# A nanobody against a Caenorhabditis japonica peptidase M12A domain-containing protein

Target sequence: MLPTDRSFEETMGSLIPSFYDFDQINQYYQCYDACQRAYPVAVCANGGVPNPNNCQVCNCPMGYGGDLCDQRPNDCGITLLTSNEWKKQRLTVKFNKKDAEYFTFCTSWIMGPANRSLQVTYEITSESVGQEICSYGCYLGGIEVKYMKDPRMTNDGDCCMNTPLNVTTTVNPLPVILYTDGTTLNYEISYRYI

Starting nanobody, numbered sequentially along the chain: QVQLVETGGGLVQAGGSLRLSCAASGSTSSIYAMGWFRQAPGKEREFVATIYWSSGNTYYADSVKGRFTISRDNGKNMVYLQMHSLKPEDTAIYYCAAQRRFGTPFPEDYDYWGQGTQVTVSS

Computed backbone of the complex, before any changes:
């Protein structure tokens, strides 16, 4: 269902940083080395790296923000604290033309206790006006759950109705990114720790 | 080693206010975040508020959001919990806690704990 070849990336024009945008991630390790002797140097959270032009500030992977990558990005997302029982939350992204790029982003975090895994499932709801938003590469909008341990890796977005996704991950905080280029999207997220 | 000492607990009428203080001593350069937790009789210890040392970011439990404010003193190893509009349900032992590295606001992510200070809210 999800395409994996390079032609997909080239034809779709990437929703969020693609593998090729993450060539900056290869420079990531070089930037960290460049700051090894700097003092003081930032201690970056969540896979962030010191900026070689200002070693006291971090460059952050998508889904993380703040000078030290220890904040949720300053957008319409929210922070969700888990319990051992399933919780539900409706998440919405509404296009805001103030953004200069293609997408409005709402970045939510799911958090749980250390040494526990998080479980997440979601579905696009019938209230979404973009029922036809299901498209190759989700170039009109969608949801990305960043469940991969390496925060520099991106997942393809998910914009199709009735596509069940059950994610179990040790990523914590777990970013859940809703994005849209014009259509208001609604997802119902279910989450817990195990 | 970090030691944490809470002060400011006491008895207060419903609707009243109280300010808790937490002083950190010892190896305080290793503190990443400090927070407040509480435990009512017969209940599990629950998250109240956290402040991250370098960024100043704060997180609050839903039950206290808008009523409680966590803050820190610039240049000092002090964290405060200002509590307003107190309710009988806020009655608990309040604990100060500290993290040595970035973590979540769950108690399992905190490395150091104070002895606690009692807050009692009468109706």
């Amino acid at each position: 269902m999800l395409p994996t070849d390079r032609s997909f990336e080239e034809t779709m024009g990437s929703l969020i940083p693609s593998f090729y945008d993450f060539d900056q991630i290869n420079q990531y390790y070089q930037c960290y080395d460049a700051c090894q002797r700097a003092y003081p140097v930032a201690v970056c959270a969540n896979g962030g790296v010191p900026n070689p032009n200002n070693c006291q500030v971090c460059n952050c992977p998508m889904g993380y923000g703040g000078d030290l990558c220890d904040q949720r990005p300053n957008d319409c997302g929210i922070t969700l604290l888990t319990s051992n029982e399933w919780k539900k939350q409706r998440l919405t992204v509404k296009f805001n033309k103030k953004d200069a790029e293609y997408f409005t982003f709402c970045t939510s975090w799911i958090m749980g206790p250390a040494n526990r895994s998080l479980q997440v499932t979601y579905e696009i709801t019938s209230e979404s006006v973009g029922q036809e938003i299901c498209s190759y590469g989700c170039y009109l909008g969608g949801i990305e759950v960043k469940y991969m341990k390496d925060p520099r890796m991106t997942n393809d977005g998910d914009c199709c109705m009735n596509t069940p996704l059950n994610v179990t991950t040790t990523v914590n905080p777990l970013p859940v990114i809703l994005y849209t280029d014009g259509t208001t999207l609604n997802y119902e997220i279910s989450y817990r720790y195990i | 080693q970090v030691q944490l000492v809470e002060t400011g607990g006491g008895l207060v009428q419903a609707g009243g206010s109280l300010r808790l203080s937490c002083a950190a001593s010892g190896s305080t350069s290793s503190i990443y975040a400090m927070g407040w937790f509480r435990q009512a009789p017969g209940k599990e210890r629950e998250f109240v508020a956290t402040i991250y040392w370098s960024s100043g970011n704060t997180y609050y439990a839903d039950s206290v959001k808008g009523r409680f404010t966590i803050s820190r003193d610039n240049g000092k190893n002090m964290v405060y919990l200002q509590m307003h509009s107190l309710k009988p349900e806020d009655t608990a032992i309040y604990y100060c806690a500290a993290q040595r590295r970035f973590g979540t606001p769950f108690p399992e992510d905190y490395d150091y704990w104070g002895q606690g200070t009692q807050v009692t809210v009468s109706s």

Everything we say about structure and binding comes from computed predictions rather than measurements.

## The CDR3 side chains

We begin with F102L, P105H and F106W. The nanobody's Phe102 rests against target Ala45, Asn46, Asp70, Trp109 and Pro173. Its Pro105 and Phe106 share target Leu81 and Met111, with Phe106 also reaching Gly112 and Pro113. Modelled with the target, this mutant is seemingly a far weaker binder. It has no reliable placement, and we cannot tell which substitution is responsible.

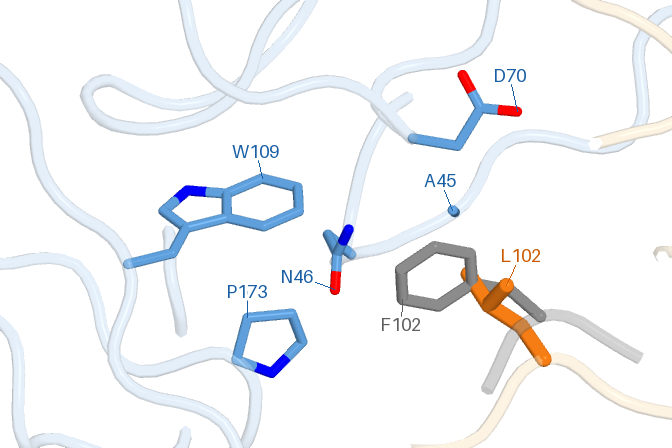
F102L overlaid on the earlier pose near target Ala45, Trp109 and Pro173, with the old side chain gray, the new one orange and target residues blue. Throughout, dashed lines are the polar contacts of just the one model drawn; the text goes by what most predictions agree on, which may be fewer bonds.

Now take F106N alone, replacing the ring that covers target Leu81 and Met111 through Pro113. On a quick pass, it seems to hurt predicted binding badly. The model finds no convincing pose, probably because a small polar amide cannot cover this largely nonpolar surface.

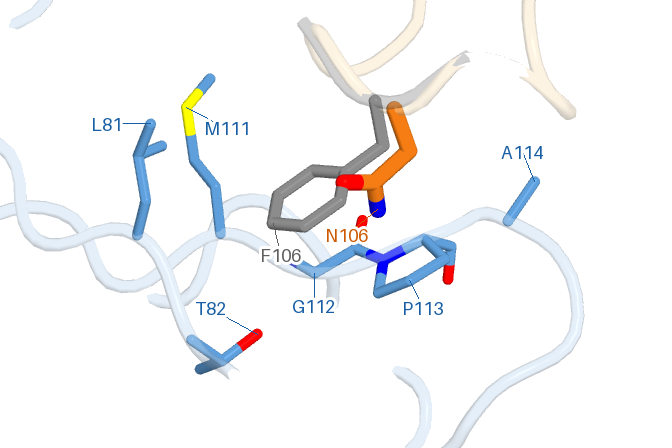
F106N overlaid on the earlier pose, beside target Leu81, Met111 and Pro113.

## The CDR1 and CDR2 side

Y59V shortens a CDR2 residue that leans on target Thr79. It is predicted to be roughly binding-neutral. Valine only grazes Thr79, and the nanobody's Phe102 loses touch with target Ala45, so these contacts appear dispensable here. We keep the parent sequence.

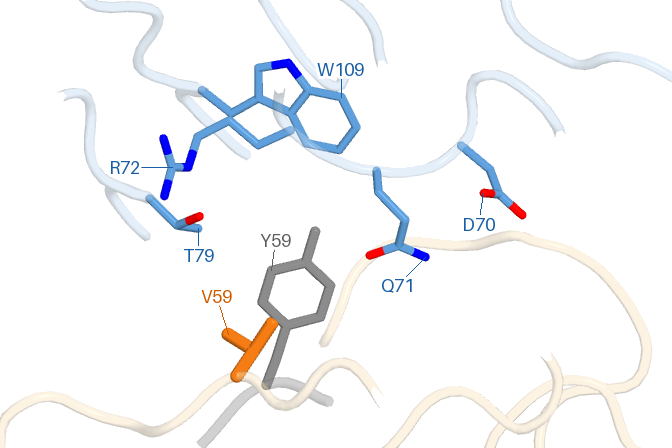
Y59V with target Gln71, Arg72 and Thr79.

Next come Y32W and S54T. In CDR1, Tyr32 lies against target Asp70 and hydrogen-bonds to it, while Ser54 in CDR2 just brushes target Leu68. In the modelled complex, this mutant is seemingly a stronger binder. Tryptophan keeps both interactions with Asp70 and spreads onto target Val43, Ala45 and Leu68, while threonine settles against Leu68. The larger ring and extra methyl plausibly bury more hydrophobic surface, though we cannot divide the credit. This becomes the parent sequence.

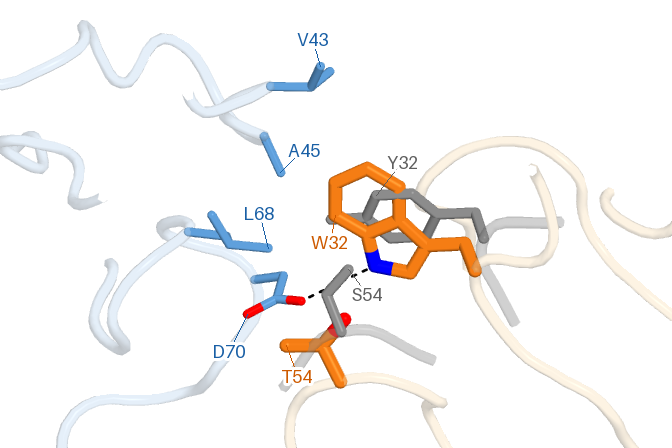
Y32W and S54T with target Val43, Ala45, Leu68 and Asp70.

## Around the target's Met111 to Pro113 stretch

Consider S55T with F106R. Ser55 contacts target Gln71, and Phe106 sits on its patch around target Leu81 and Met111. At first look, the pair seems very damaging to computed binding. No dependable pose emerges. A charge on that nonpolar patch is the likelier culprit, but the threonine may contribute.

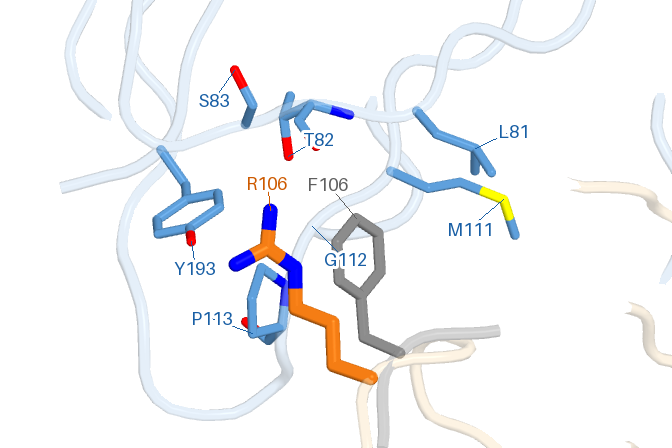
F106R overlaid on the earlier pose, near target Leu81, Met111 and Tyr193.

Our next mutant combines N57L, Y59M and F106Y. Asn57 skims target Gln71, Tyr59 rests on target Thr79, and Phe106 covers its usual patch. The combination is about neutral for predicted binding. Leucine now presses on Gln71, while methionine only brushes target Thr79 and Met111. Tyrosine preserves the ring's packing and adds hydrogen bonds to target Thr82 and the backbones of Thr82 and Met111. Gains and losses may cancel, and the parent sequence stays.

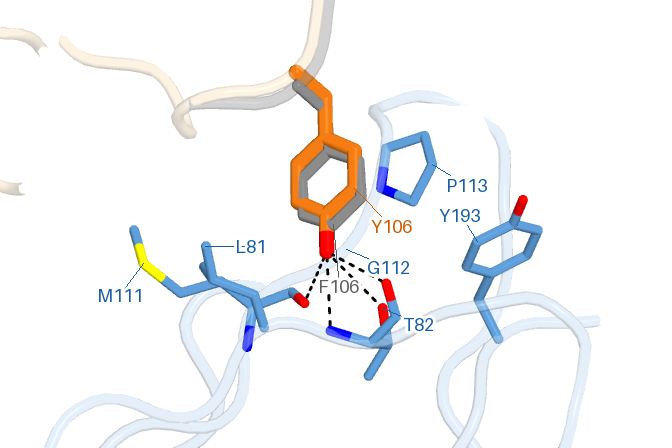
F106Y with target Leu81, Thr82, Met111 and Pro113.

Then we have T104S and F106H. Thr104 touches target Met111 and hydrogen-bonds to the backbone of target Gly112, both of which Phe106 also contacts. Modelled in complex, this mutant binds seemingly no differently, so we leave it behind. Serine keeps the hydrogen bond. Histidine gives up target Leu81 and Met111, but reaches Tyr193 and bonds to the Thr82 backbone. Elsewhere, nanobody Glu108 gains a salt bridge to target Arg116, while Trp32 loses target Ala45. A polar ring thus appears tolerable at 106.

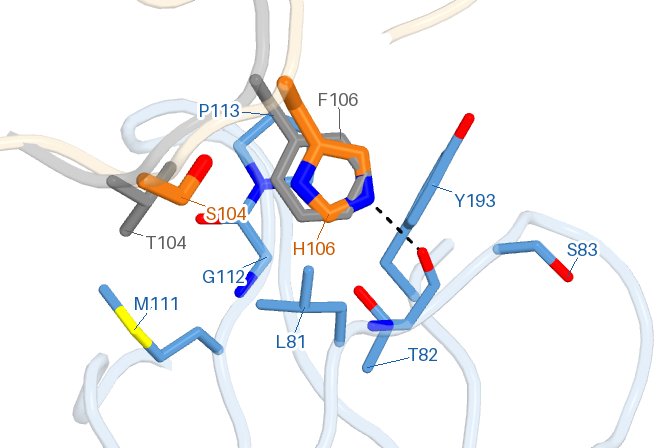
F106H and T104S with target Thr82, Gly112, Pro113 and Tyr193.

W32S, F102L and F106Y change three aromatics at once. Trp32 and Phe102 both touch target Ala45 and Asp70, while Phe106 lies on the Met111 stretch. A quick reading of the prediction suggests much poorer binding, with no trustworthy pose. Since Tyr106 is tolerated in an earlier mutant, suspicion falls on the rings removed at 32 and 102.

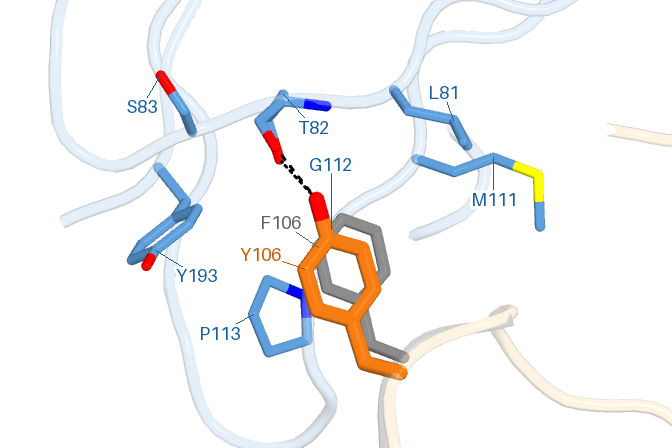
F106Y with target Leu81, Thr82 and Met111.

Now pair Y52W with F106K. Tyr52 makes glancing contact with target Met111, which Phe106 packs against. Together they are a large predicted loss for binding. The model cannot place the nanobody with confidence. Lysine may suit the nonpolar patch poorly, although crowding by tryptophan is also possible.

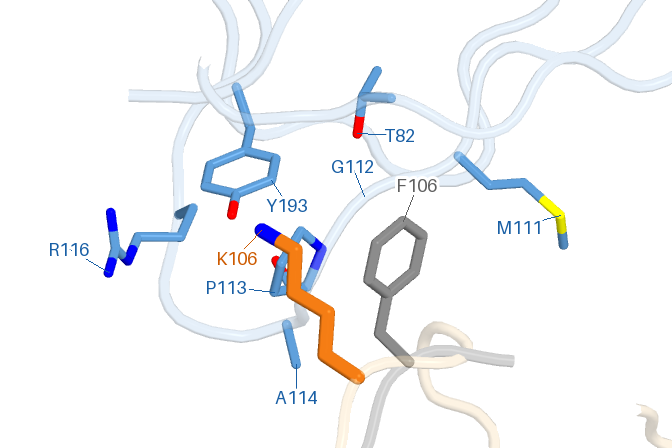
F106K overlaid on the earlier pose, near target Met111, Pro113 and Arg116.

F106S, on its own, swaps the ring over target Leu81 and Met111 for a short hydroxyl side chain. The modelled mutant is seemingly a much weaker binder, with no settled pose. As with asparagine, hydrogen-bonding ability apparently cannot replace the ring's surface.

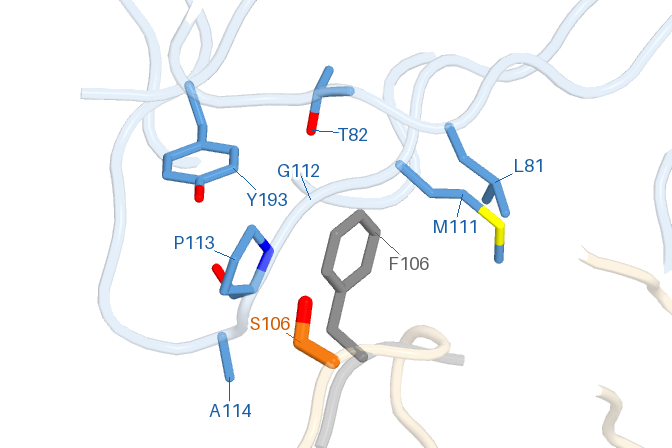
F106S overlaid on the earlier pose, beside target Leu81, Thr82 and Met111.

## Across CDR2 and CDR3

We turn to Y59E, T104I and E108P. Tyr59 contacts target Thr79, Thr104 meets target Met111 and Gly112, and Glu108 lies on target Pro113. On a quick pass, these seem to hurt predicted binding. The nanobody shifts, and Glu59 forms a salt bridge with target Arg72 and hydrogen bonds with Thr79. But Ile104 and Pro108 hold no lasting contact, and Trp32 leaves target Val43, Ala45 and Leu68. The new polar interactions apparently do not repay the lost packing.

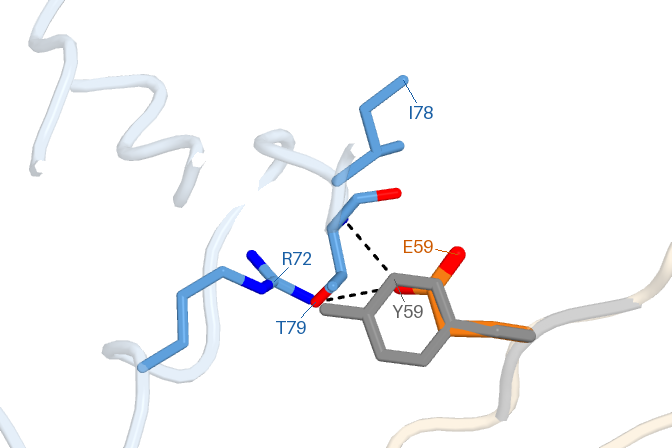
Y59E near target Arg72, Ile78 and Thr79, with the old binder overlaid on the new pose.

Next are F102T, T104L and E108S. Phe102 occupies the site by target Trp109 and Pro173, while Thr104 and Glu108 line target Met111 through Pro113. This set is a heavy loss for computed binding, and no credible pose results. Removing the ring or adding bulk at 104 could explain it, but neither is tested alone.

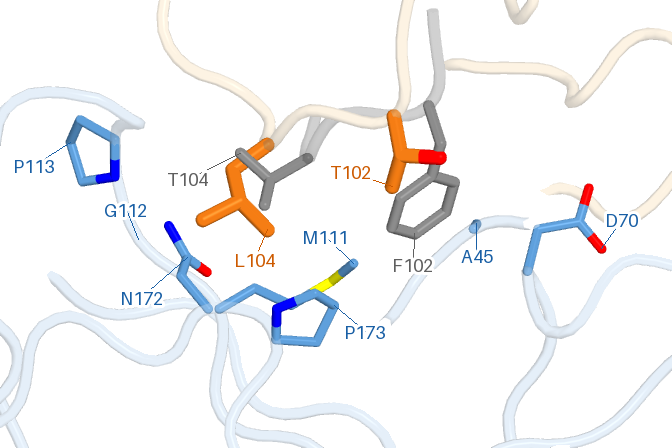
F102T and T104L overlaid on the earlier pose, near target Ala45, Met111 and Pro173.

Now look at Y52I, T54I and F102D. Tyr52 grazes target Met111, Thr54 rests on target Leu68, and Phe102 sits among target Ala45, Asp70 and Trp109. In the model, this mutant is seemingly a weaker binder. The pose moves, none of the new residues keeps a steady contact, and Trp32 loses its hydrophobic partners, although CDR2 picks up hydrogen bonds. Aspartate plausibly fits poorly in a mostly nonpolar site that already holds an acid.

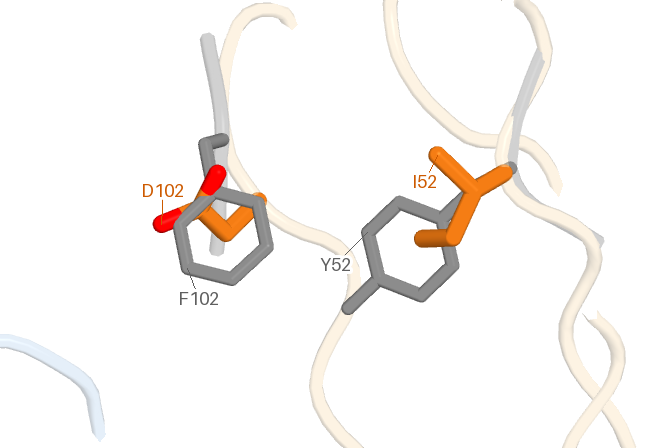
F102D and Y52I, with the old binder overlaid on the new pose and no target residue close enough to draw.

## CDR3 from position 104 to 110

Take T104G, F106Y and E108I. Thr104 bonds to the target's Gly112 backbone, Phe106 covers Leu81 through to the Met111 stretch, and Glu108 touches target Pro113. At first look, they seem to help predicted binding. Glycine gives up that bond, tyrosine again hydrogen-bonds to target Thr82 and the Thr82 and Met111 backbones, and isoleucine extends across target Pro113, Ala114 and Asn115. Nanobody Phe102 gains target Met111 as Pro105 loses it, and Thr54 bonds to target Asp70. Glycine may let the loop settle while isoleucine adds packing, but the credit belongs to the set. It becomes our parent sequence.

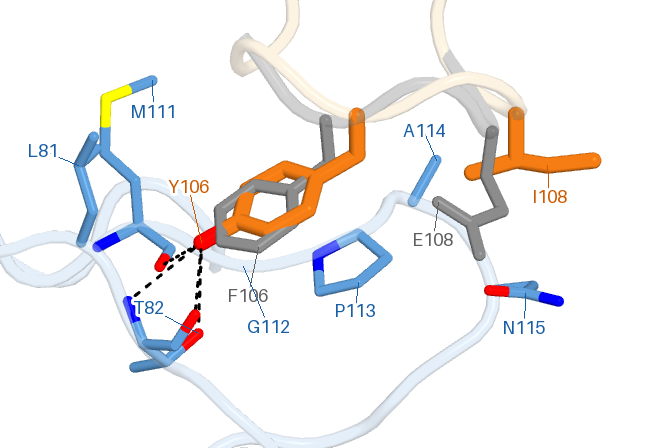
F106Y and E108I with target Thr82, Met111, Pro113, Ala114 and Asn115.

Y110F removes the hydroxyl from a CDR3 tyrosine that has no persistent contact with the target. It is a predicted gain for binding. Phenylalanine makes no persistent contact either, so the contacts do not explain the result. We carry it forward.

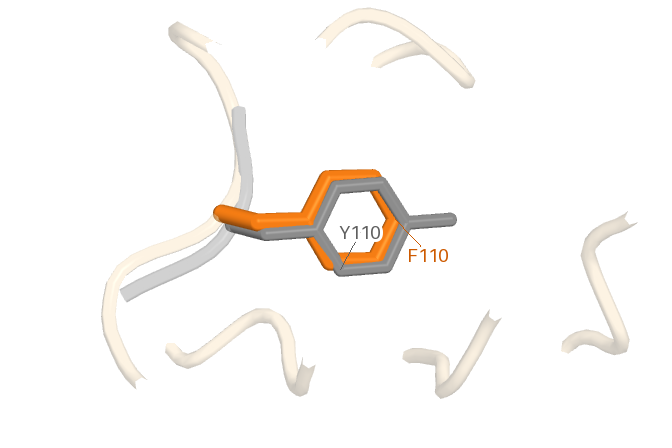
Y110F, with no target residue close enough to draw.

## What the target wants

The best design carries Y32W, S54T, T104G, F106Y, E108I and Y110F. It has a confidently modelled interface and is predicted to bind far better than the starting nanobody.

Final sequence: QVQLVETGGGLVQAGGSLRLSCAASGSTSSIWAMGWFRQAPGKEREFVATIYWTSGNTYYADSVKGRFTISRDNGKNMVYLQMHSLKPEDTAIYYCAAQRRFGGPYPIDFDYWGQGTQVTVSS

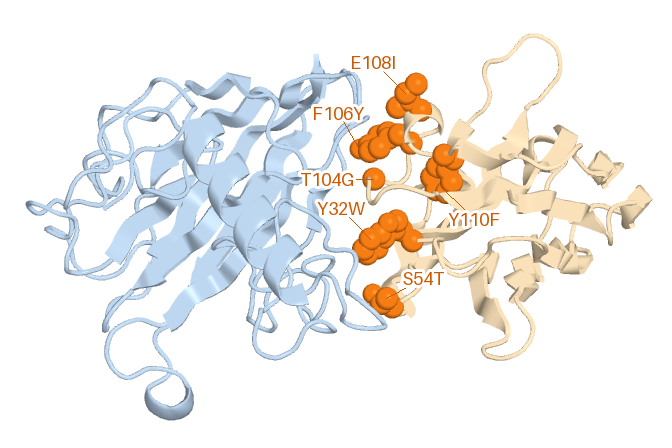
The whole final complex, with the target pale blue, the nanobody pale orange and side chains that differ from the start as orange spheres.

The predictions favor an interface carried by three nanobody aromatics. Trp32 covers target Val43, Ala45, Leu68 and Asp70. Phe102 sits among target Ala45, Trp109, Met111 and Pro173, and every mutant replacing it fares worse, though always with other substitutions present. Position 106 appears to need a modestly sized ring against target Met111 through Pro113, with tyrosine also offering hydrogen bonds to target Thr82.

Around these, the favored design has threonine at 54 bonding to target Asp70, a small residue at 104, isoleucine at 108 along target Pro113 to Asn115, and phenylalanine at 110. Its Asp109 retains a hydrogen bond to the target's Ala114 backbone, while position 59 looks forgiving.

The predictions argue against small polar residues at 106 and, less certainly, against positive charge there, bulk at 104, or trading aromatic packing for polar contacts.